Researcher: The target is a DUF3077 domain-containing protein from Gammaproteobacteria.

Target sequence: MTDSQSSSQFVPLVKRSQCTSMNVLYFDSTAPAKNLLDCATKRIYLAGDLSTIVNEVDNLPTKAIKKMVLASELLRSDSLALIETVQNRYRSK

Starting nanobody, numbered sequentially along the chain: QVQLVESGGGSVQAGGSLRLSCAASGVTSNVLLMGWFRQAPGKQREFVAAISISFGVPYYADSVKGRFTITRDNAKNTMYLQMDSLKPEDTAVYYCNALELGPGFSTIDYWGQGTQVTVSS

The predicted pose of the binder on its target:
């Protein structure tokens, strides 16, 4: 969408993050690279904290482990999408 | 369909080692984890170890930390469980598992047929 200043700037998160058949969750792909990468970094750290809890806390029920691992996987997937958006800005320039 | 075939089970003395393998086919991009559960007679199936398919992050139950190591060969779609310092308490049927993400954050488990591990004191 090149003829409109603000149109088509929002990119859907990956399918695993949508939880429905429709894309509902989007991010601003035109945000400054610094902000996209900071957001990705914060999510990576949070995902790491969840993985650490799963591996260090005794006697977690299997259901809790599954949910924490799922949350960690989603955070990492979303971080990757943000990082790839920044990478794509510099591809073939 | 995800299909899982275990191998490598057997009998060993306490303190010994075994390496389990799980060959996977039909693995899609929606499979989040592959791993191992075990079930001793009369007990509930319990989590042993898992590894993230996309990110390689390993997870271990308390009872096996420091003794078991889970790895995956991406090229062969094969997962391994190296079991060292085995104890009689590790005696169980070990099941390979794959966890697939379904709609609405639902999860679908796929299971292998199981392989017996017996640790004698």
């Amino acid at each position: 969408m090149t003829d409109s200043q603000s149109s088509s700037q929002f990119v859907p998160l990956v399918k695993r993050s949508q939880c429905t058949s429709m894309n509902v969750l989007y991010f601003d792909s035109t945000a400054p690279a610094k902000n996209l990468l900071d957001c990705a970094t914060k999510r990576i750290y949070l995902a790491g904290d969840l993985s650490t809890i799963v591996n260090e806390v005794d006697n977690l029920p299997t259901k809790a482990i599954k949910k924490m691992v799922l949350a960690s996987e989603l955070l990492r997937s979303d971080s990757l999408a943000l990082i790839e958006t920044v990478q794509n800005r510099y591809r073939s320039k | 369909q995800v299909q899982l075939v275990e191998s490598g089970g057997g009998s060993v003395q306490a303190g010994g080692s075994l390496r389990l393998s799980c060959a996977a086919s039909g693995v899609t991009s929606n499979v989040l984890l592959m791993g191992w559960f075990r079930q001793a007679p009369g007990k509930q199936r319990e989590f042993v170890a898992a590894i993230s398919i996309s990110f390689g992050v390993p997870y271990y139950a308390d009872s096996v930390k420091g003794r078991f190591t889970i790895t995956r060969d991406n090229a062969k779609n094969t997962m391994y469980l190296q079991m060292d310092s085995l104890k009689p308490e590790d005696t169980a049927v070990y099941y390979c598992n794959a966890l697939e993400l379904g709609p609405g954050f639902s999860t679908i488990d796929y299971w292998g047929q199981g392989t017996q591990v017996t640790v004698s004191s």

Modeller: The structures and outcomes described here are computed predictions, unverified by measurement.

Researcher: True or false: changing the binder's leucine 33 to glycine in CDR1 and leucine 99 to tyrosine in CDR3 strengthens binding.

Modeller: False; predicted binding gets weaker. Tyr99 still rests against target Lys66 and adds Leu70, but Gly33 has no side chain to cover target Val69. Contacts elsewhere shift both ways, so the gap at Val69 is only one possible cause.

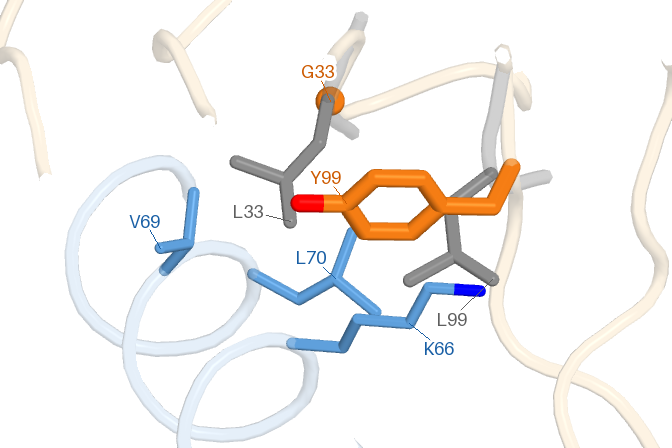
Leucine 33 to glycine and leucine 99 to tyrosine near target Lys66, Val69 and Leu70 (blue), with old side chains (gray) overlaid on the pose with the new ones (orange). Dashes in these pictures mark polar contacts in a single prediction; the description keeps to bonds found in a majority of the models.

Researcher: Give a verdict on phenylalanine 55 to alanine in CDR2 with glycine 104 to phenylalanine in CDR3: tighter, looser, or same binding?

Modeller: Much looser, by prediction, with no reliable placement of the binder. In the baseline, Phe55 lies against target Glu73 and Arg76, and Gly104 forms a backbone-to-backbone hydrogen bond with target Cys19. Removing the ring or crowding that close approach could each be responsible.

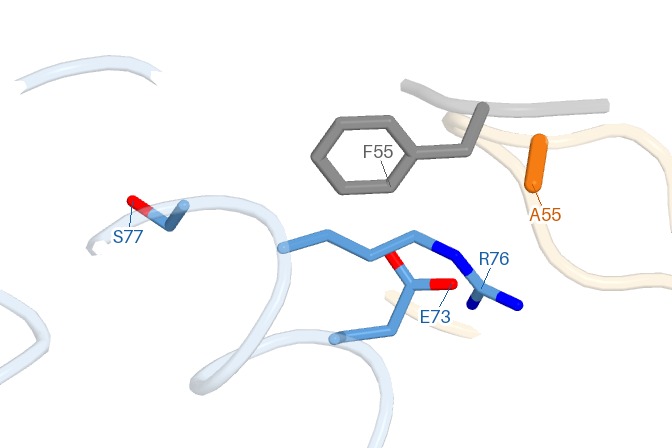
Phenylalanine 55 to alanine, with target Glu73, Arg76 and Ser77.

Researcher: What's valine 57 to glutamine with tyrosine 59 to leucine, both in CDR2, likely to do to binding?

Modeller: Likely diminish it greatly. Val57 only grazes the target, whereas Tyr59 hydrogen-bonds to target Ser51 and nestles against Ser51, Val54 and Val69. That makes losing tyrosine the likelier cause, though the mutant's structure is too uncertain to inspect.

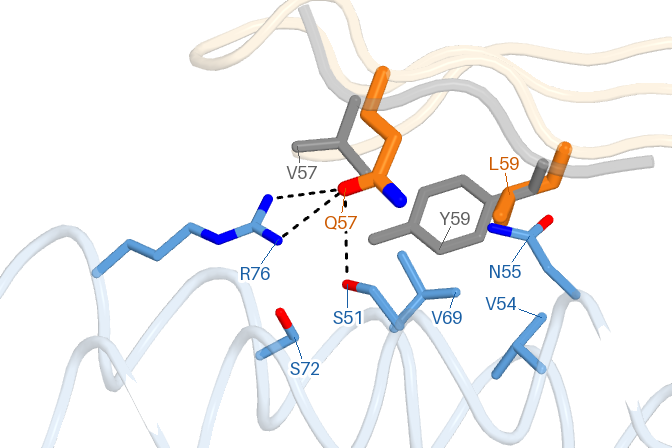
Valine 57 to glutamine and tyrosine 59 to leucine, with target Ser51, Val54, Val69 and Arg76.

Researcher: True or false: tyrosine 59 to lysine, with phenylalanine 105 to tryptophan in CDR3, strengthens binding.

Modeller: False; predicted binding is far weaker, and no dependable complex emerges. Lysine would bring a charge beside two target valines, and tryptophan may be too large where Phe105 meets target Cys19, Leu70 and Leu74.

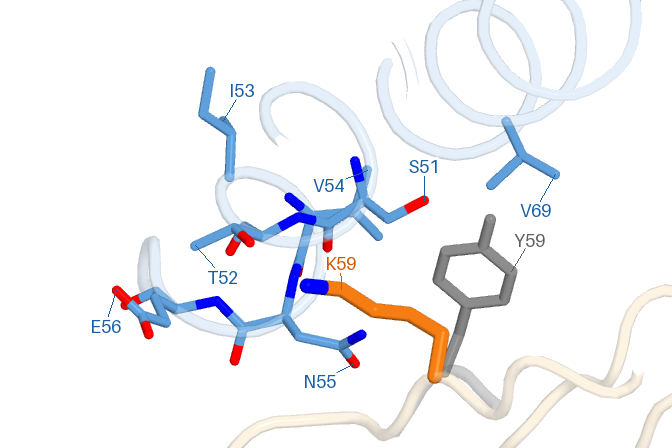
Tyrosine 59 to lysine, laid onto the baseline's pose, with target Ser51, Val54, Asn55 and Val69.

Researcher: Your verdict on leucine 32 to tyrosine in CDR1 with serine 54 to arginine in CDR2: tighter, looser, or the same?

Modeller: Tighter in the prediction, and both edits enter the baseline. Leu32 hardly reached the target, but Tyr32 covers target Val69 and Leu70 and hydrogen-bonds to the backbone of Lys66. A ring with a polar tip seems well suited there. Arg54, like the serine, makes only glancing contact, although its share cannot be separated. Elsewhere, the binder gains a hydrogen bond to target Lys67 and loses one to Asn59.

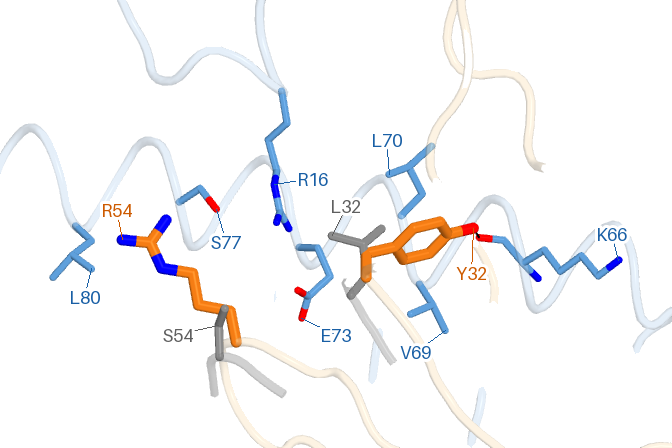
Leucine 32 to tyrosine and serine 54 to arginine, with target Lys66, Val69, Leu70, Glu73 and Ser77.

Researcher: What's valine 57 to arginine, with serine 106 to glutamate in CDR3, likely to do?

Modeller: Likely diminish binding sharply. Arg57 gains a hydrogen bond to target Ser51 but presses against target Arg76, where the like charges may repel. Ser106 brushed target Lys67, and Glu106 finds no lasting partner. Binder Arg54 gains a bond to target Ser77, but binder Tyr32 loses its hydrogen bond and its contact with target Val69.

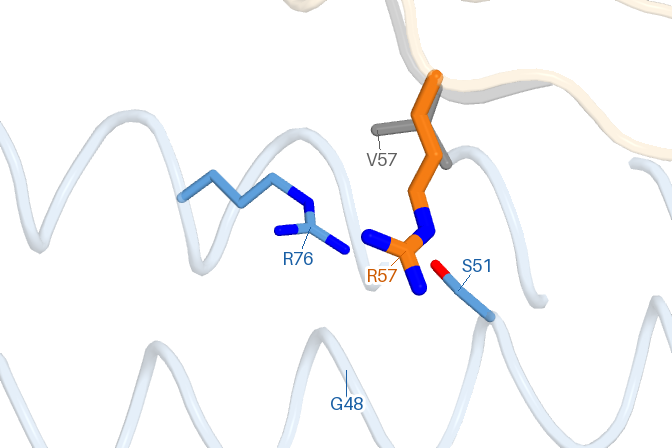
Valine 57 to arginine, with target Gly48, Ser51 and Arg76.

Researcher: True or false: leucine 101 to alanine with threonine 107 to leucine, both in CDR3, strengthens binding.

Modeller: True, predicted binding improves, and the baseline takes on both edits. Thr107 only skimmed target Lys66, while Leu107 lies against Lys66 and Lys67, plausibly using their nonpolar stems. Ala101 gives up target Arg16 but keeps Leu70, and binder Arg54 now hydrogen-bonds to target Ser77. Either edit could supply the gain.

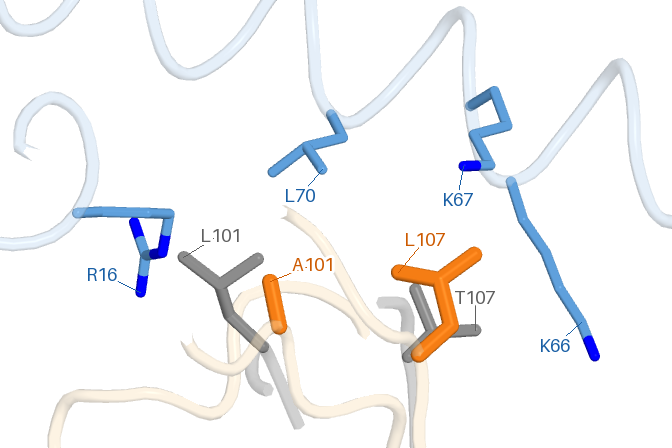
Leucine 101 to alanine and threonine 107 to leucine, with target Arg16, Lys66, Lys67 and Leu70.

Researcher: Tighter, looser, or the same for tyrosine 32 to aspartate with tyrosine 59 to isoleucine?

Modeller: Far looser, as modelled, with no trustworthy pose. Both binder rings that meet target Val69 are gone. Aspartate is probably too short and charged for that nonpolar patch, and isoleucine has no hydroxyl to offer target Ser51.

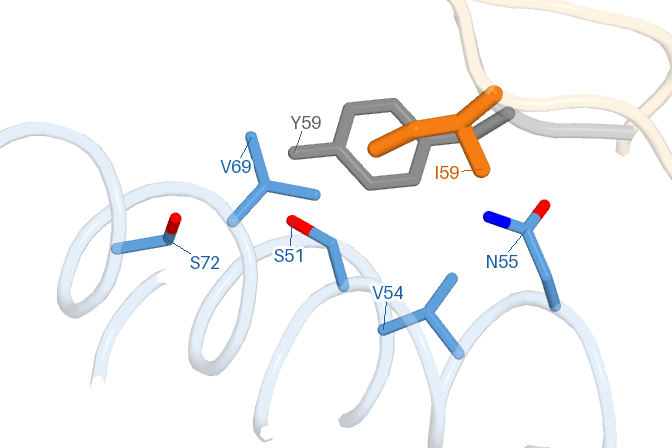
Tyrosine 59 to isoleucine, with target Ser51, Val54 and Val69.

Researcher: What's valine 57 to isoleucine with tyrosine 59 to lysine likely to do?

Modeller: Likely weaken binding severely, and the binder cannot be placed with confidence. Isoleucine is a modest change at a marginal contact, so suspicion falls on removing the ring from target Val54 and Val69.

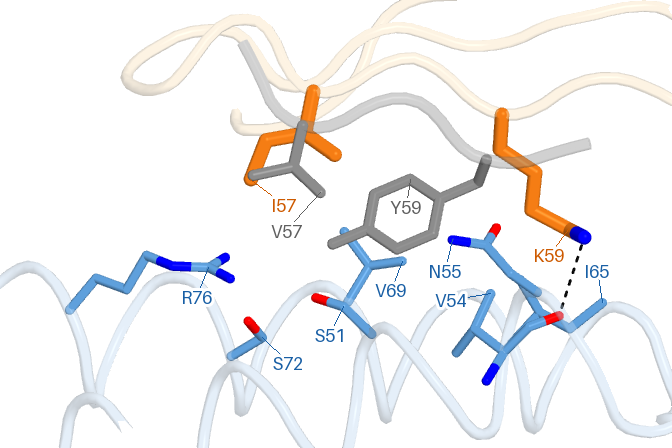
Valine 57 to isoleucine and tyrosine 59 to lysine, with target Ser51, Val54, Val69 and Arg76.

Researcher: True or false: tyrosine 59 to tryptophan, with aspartate 109 to glutamate in CDR3, strengthens binding.

Modeller: False; computed binding drops steeply, leaving the pose uncertain. Tryptophan is aromatic but may not fit tyrosine's space. Glutamate keeps the charge, yet its extra length could upset the salt bridge Asp109 makes with target Lys66.

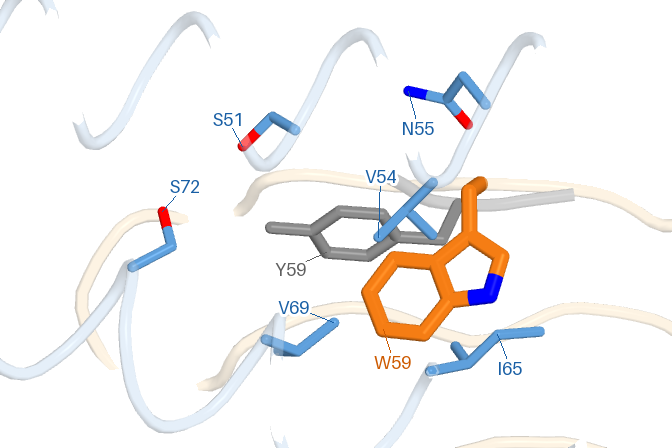
Tyrosine 59 to tryptophan, with target Ser51, Val54, Ile65 and Val69.

Researcher: Give a verdict on serine 52 to histidine in CDR2 with phenylalanine 105 to tyrosine.

Modeller: Much looser binding is predicted. His52 touches target Glu73 but lacks serine's hydrogen bond to it. Tyr105 keeps the contacts with target Cys19, Leu70 and Leu74 and adds a bond to the backbone of Arg16. The lost serine bond may matter more, though burying a new hydroxyl can also carry a cost.

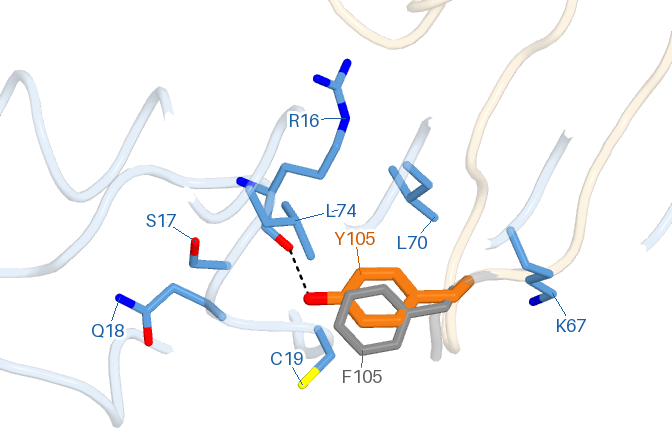
Phenylalanine 105 to tyrosine, with target Arg16, Cys19, Leu70 and Leu74.

Researcher: What's valine 31 to isoleucine in CDR1, with tyrosine 59 to arginine, likely to do?

Modeller: Likely diminish binding greatly, with no clear bound arrangement. Val31 only brushes target Arg16, so the more plausible problem is a flexible, charged arginine where tyrosine covered the target's valines.

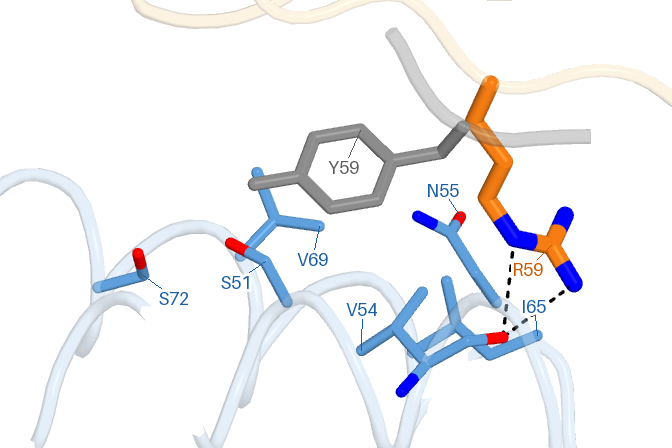
Tyrosine 59 to arginine, with target Ser51, Val54, Ile65 and Val69.

Researcher: True or false: tyrosine 32 to phenylalanine with tyrosine 59 to arginine strengthens binding.

Modeller: False; expected binding is far weaker, again without a credible pose. Phe32 lacks the hydroxyl for bonding to target Lys66, but Arg59 also fares badly with Tyr32 intact, so this mutant says little about that bond's worth.

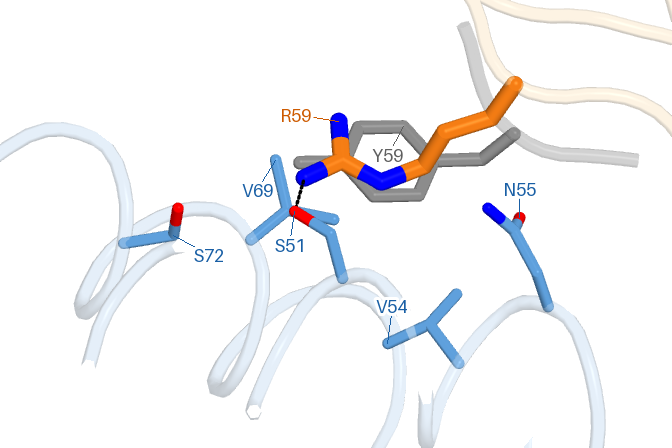
Tyrosine 59 to arginine, with target Ser51, Val54, Asn55 and Val69.

Researcher: Tighter, looser, or the same for arginine 54 to asparagine with proline 58 to leucine, both in CDR2?

Modeller: About the same, by prediction, so the baseline stays. Asn54 loses the hydrogen bond to target Ser77, which suggests that bond is dispensable. Leu58 keeps proline's bond to target Asn55, presumably because it uses the binder's backbone.

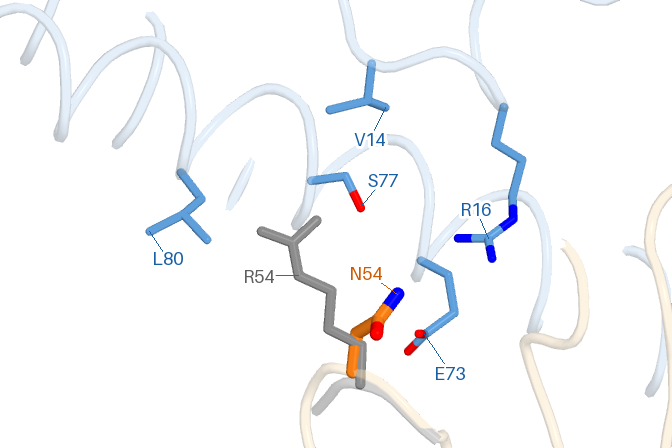
Arginine 54 to asparagine, with target Arg16, Glu73 and Ser77.

Researcher: What's tyrosine 59 to leucine with phenylalanine 105 to tyrosine likely to do?

Modeller: Likely reduce binding a great deal. Leu59 still meets target Val54 and Val69 but loses Ser51, and binder Pro58 loses its bond to target Asn55. Tyr105 adds hydrogen bonds to the backbone of target Arg16 and Ser17, which apparently do not compensate.

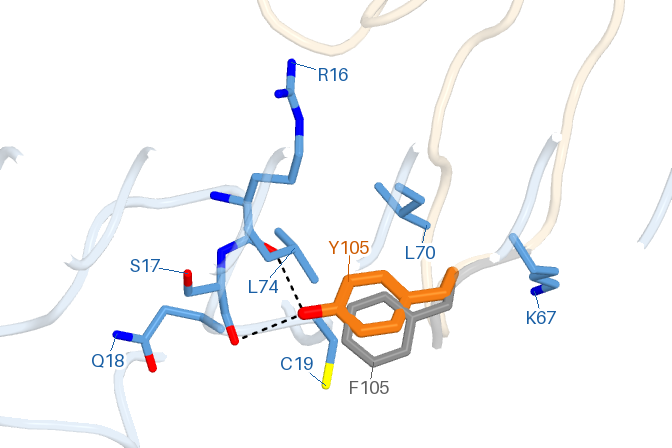
Phenylalanine 105 to tyrosine, with target Arg16, Ser17, Cys19, Leu70 and Leu74.

Researcher: True or false: valine 57 to leucine with tyrosine 59 to phenylalanine strengthens binding.

Modeller: False; predicted binding weakens, though less than in the other mutants at position 59. Phe59 stays against target Ser51, Val54 and Val69 but loses the hydrogen bond, while Leu57 now leans on target Arg76. This suggests that both ring and hydroxyl count, although Leu57 may share in the loss.

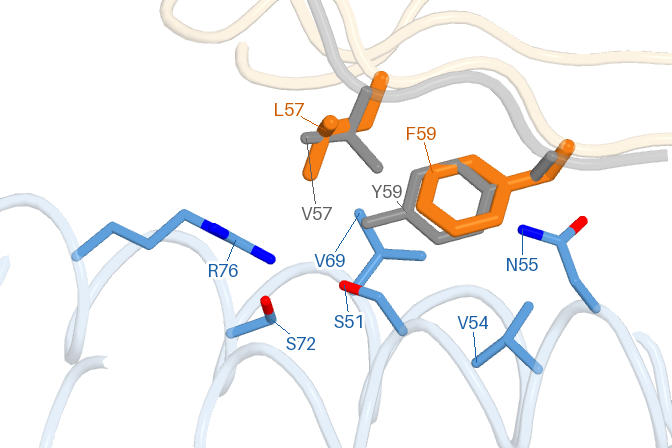
Valine 57 to leucine and tyrosine 59 to phenylalanine, with target Ser51, Val54, Val69 and Arg76.

Researcher: Your verdict on phenylalanine 55 to lysine with leucine 107 to glutamate?

Modeller: Far looser, as computed, and the complex is too uncertain to read. Lys55 would replace a ring with a positive charge near target Arg76. Glu107 might attract target Lys66 and Lys67, but it gives up leucine's nonpolar contact with them.

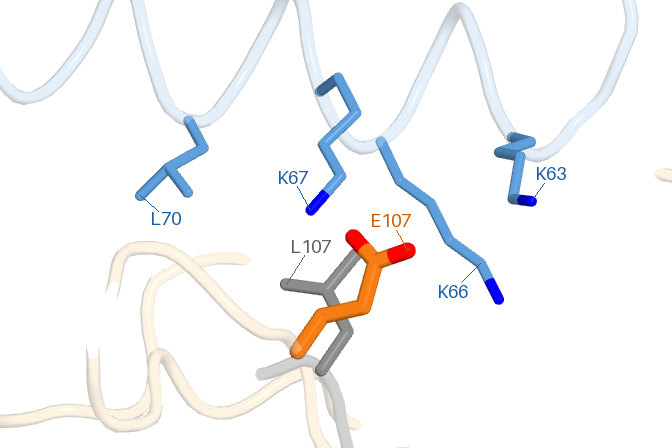
Leucine 107 to glutamate, with target Lys63, Lys66, Lys67 and Leu70.

Researcher: Which design is best overall?

Modeller: The one carrying leucine 32 to tyrosine, serine 54 to arginine, leucine 101 to alanine and threonine 107 to leucine. It is predicted to bind far better than the start, with moderate confidence in its interface.

Final sequence: QVQLVESGGGSVQAGGSLRLSCAASGVTSNVYLMGWFRQAPGKQREFVAAISIRFGVPYYADSVKGRFTITRDNAKNTMYLQMDSLKPEDTAVYYCNALEAGPGFSLIDYWGQGTQVTVSS

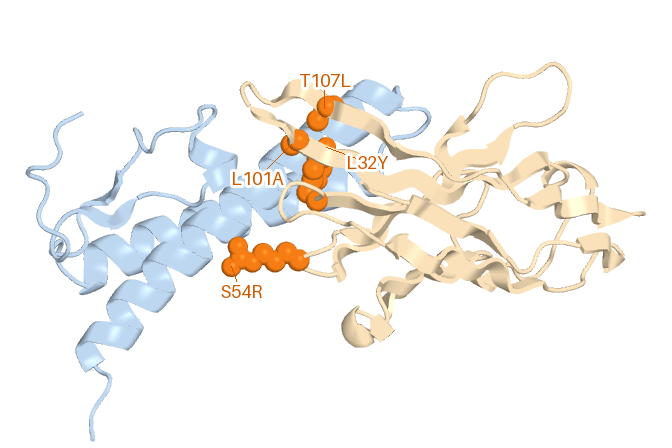
The whole final complex, with the target pale blue, the binder pale orange and side chains that differ from the start as orange spheres.

Researcher: What does this target want from a binder?

Modeller: The predictions most consistently favor tyrosine at binder position 59, with its ring on target Val54 and Val69 and a hydrogen bond to Ser51. They also favor Tyr32 over target Val69 and Leu70, nonpolar Leu107 along target Lys66 and Lys67, Phe55 against target Glu73 and Arg76, and Phe105 against target Leu70 and Leu74. Small binder residues complete the fit: Ser52 bonds to target Glu73, Gly104 to Cys19 and Asp109 to Lys66. Binder positions 54 and 58 appear more tolerant.

The predictions disfavor replacing Tyr59, even with another aromatic, stripping the side chains at 33 or 55, adding bulk at 52, 104 or 105, and putting positive charge beside target Arg76. Because every mutant pairs two edits, each of these preferences remains an inference.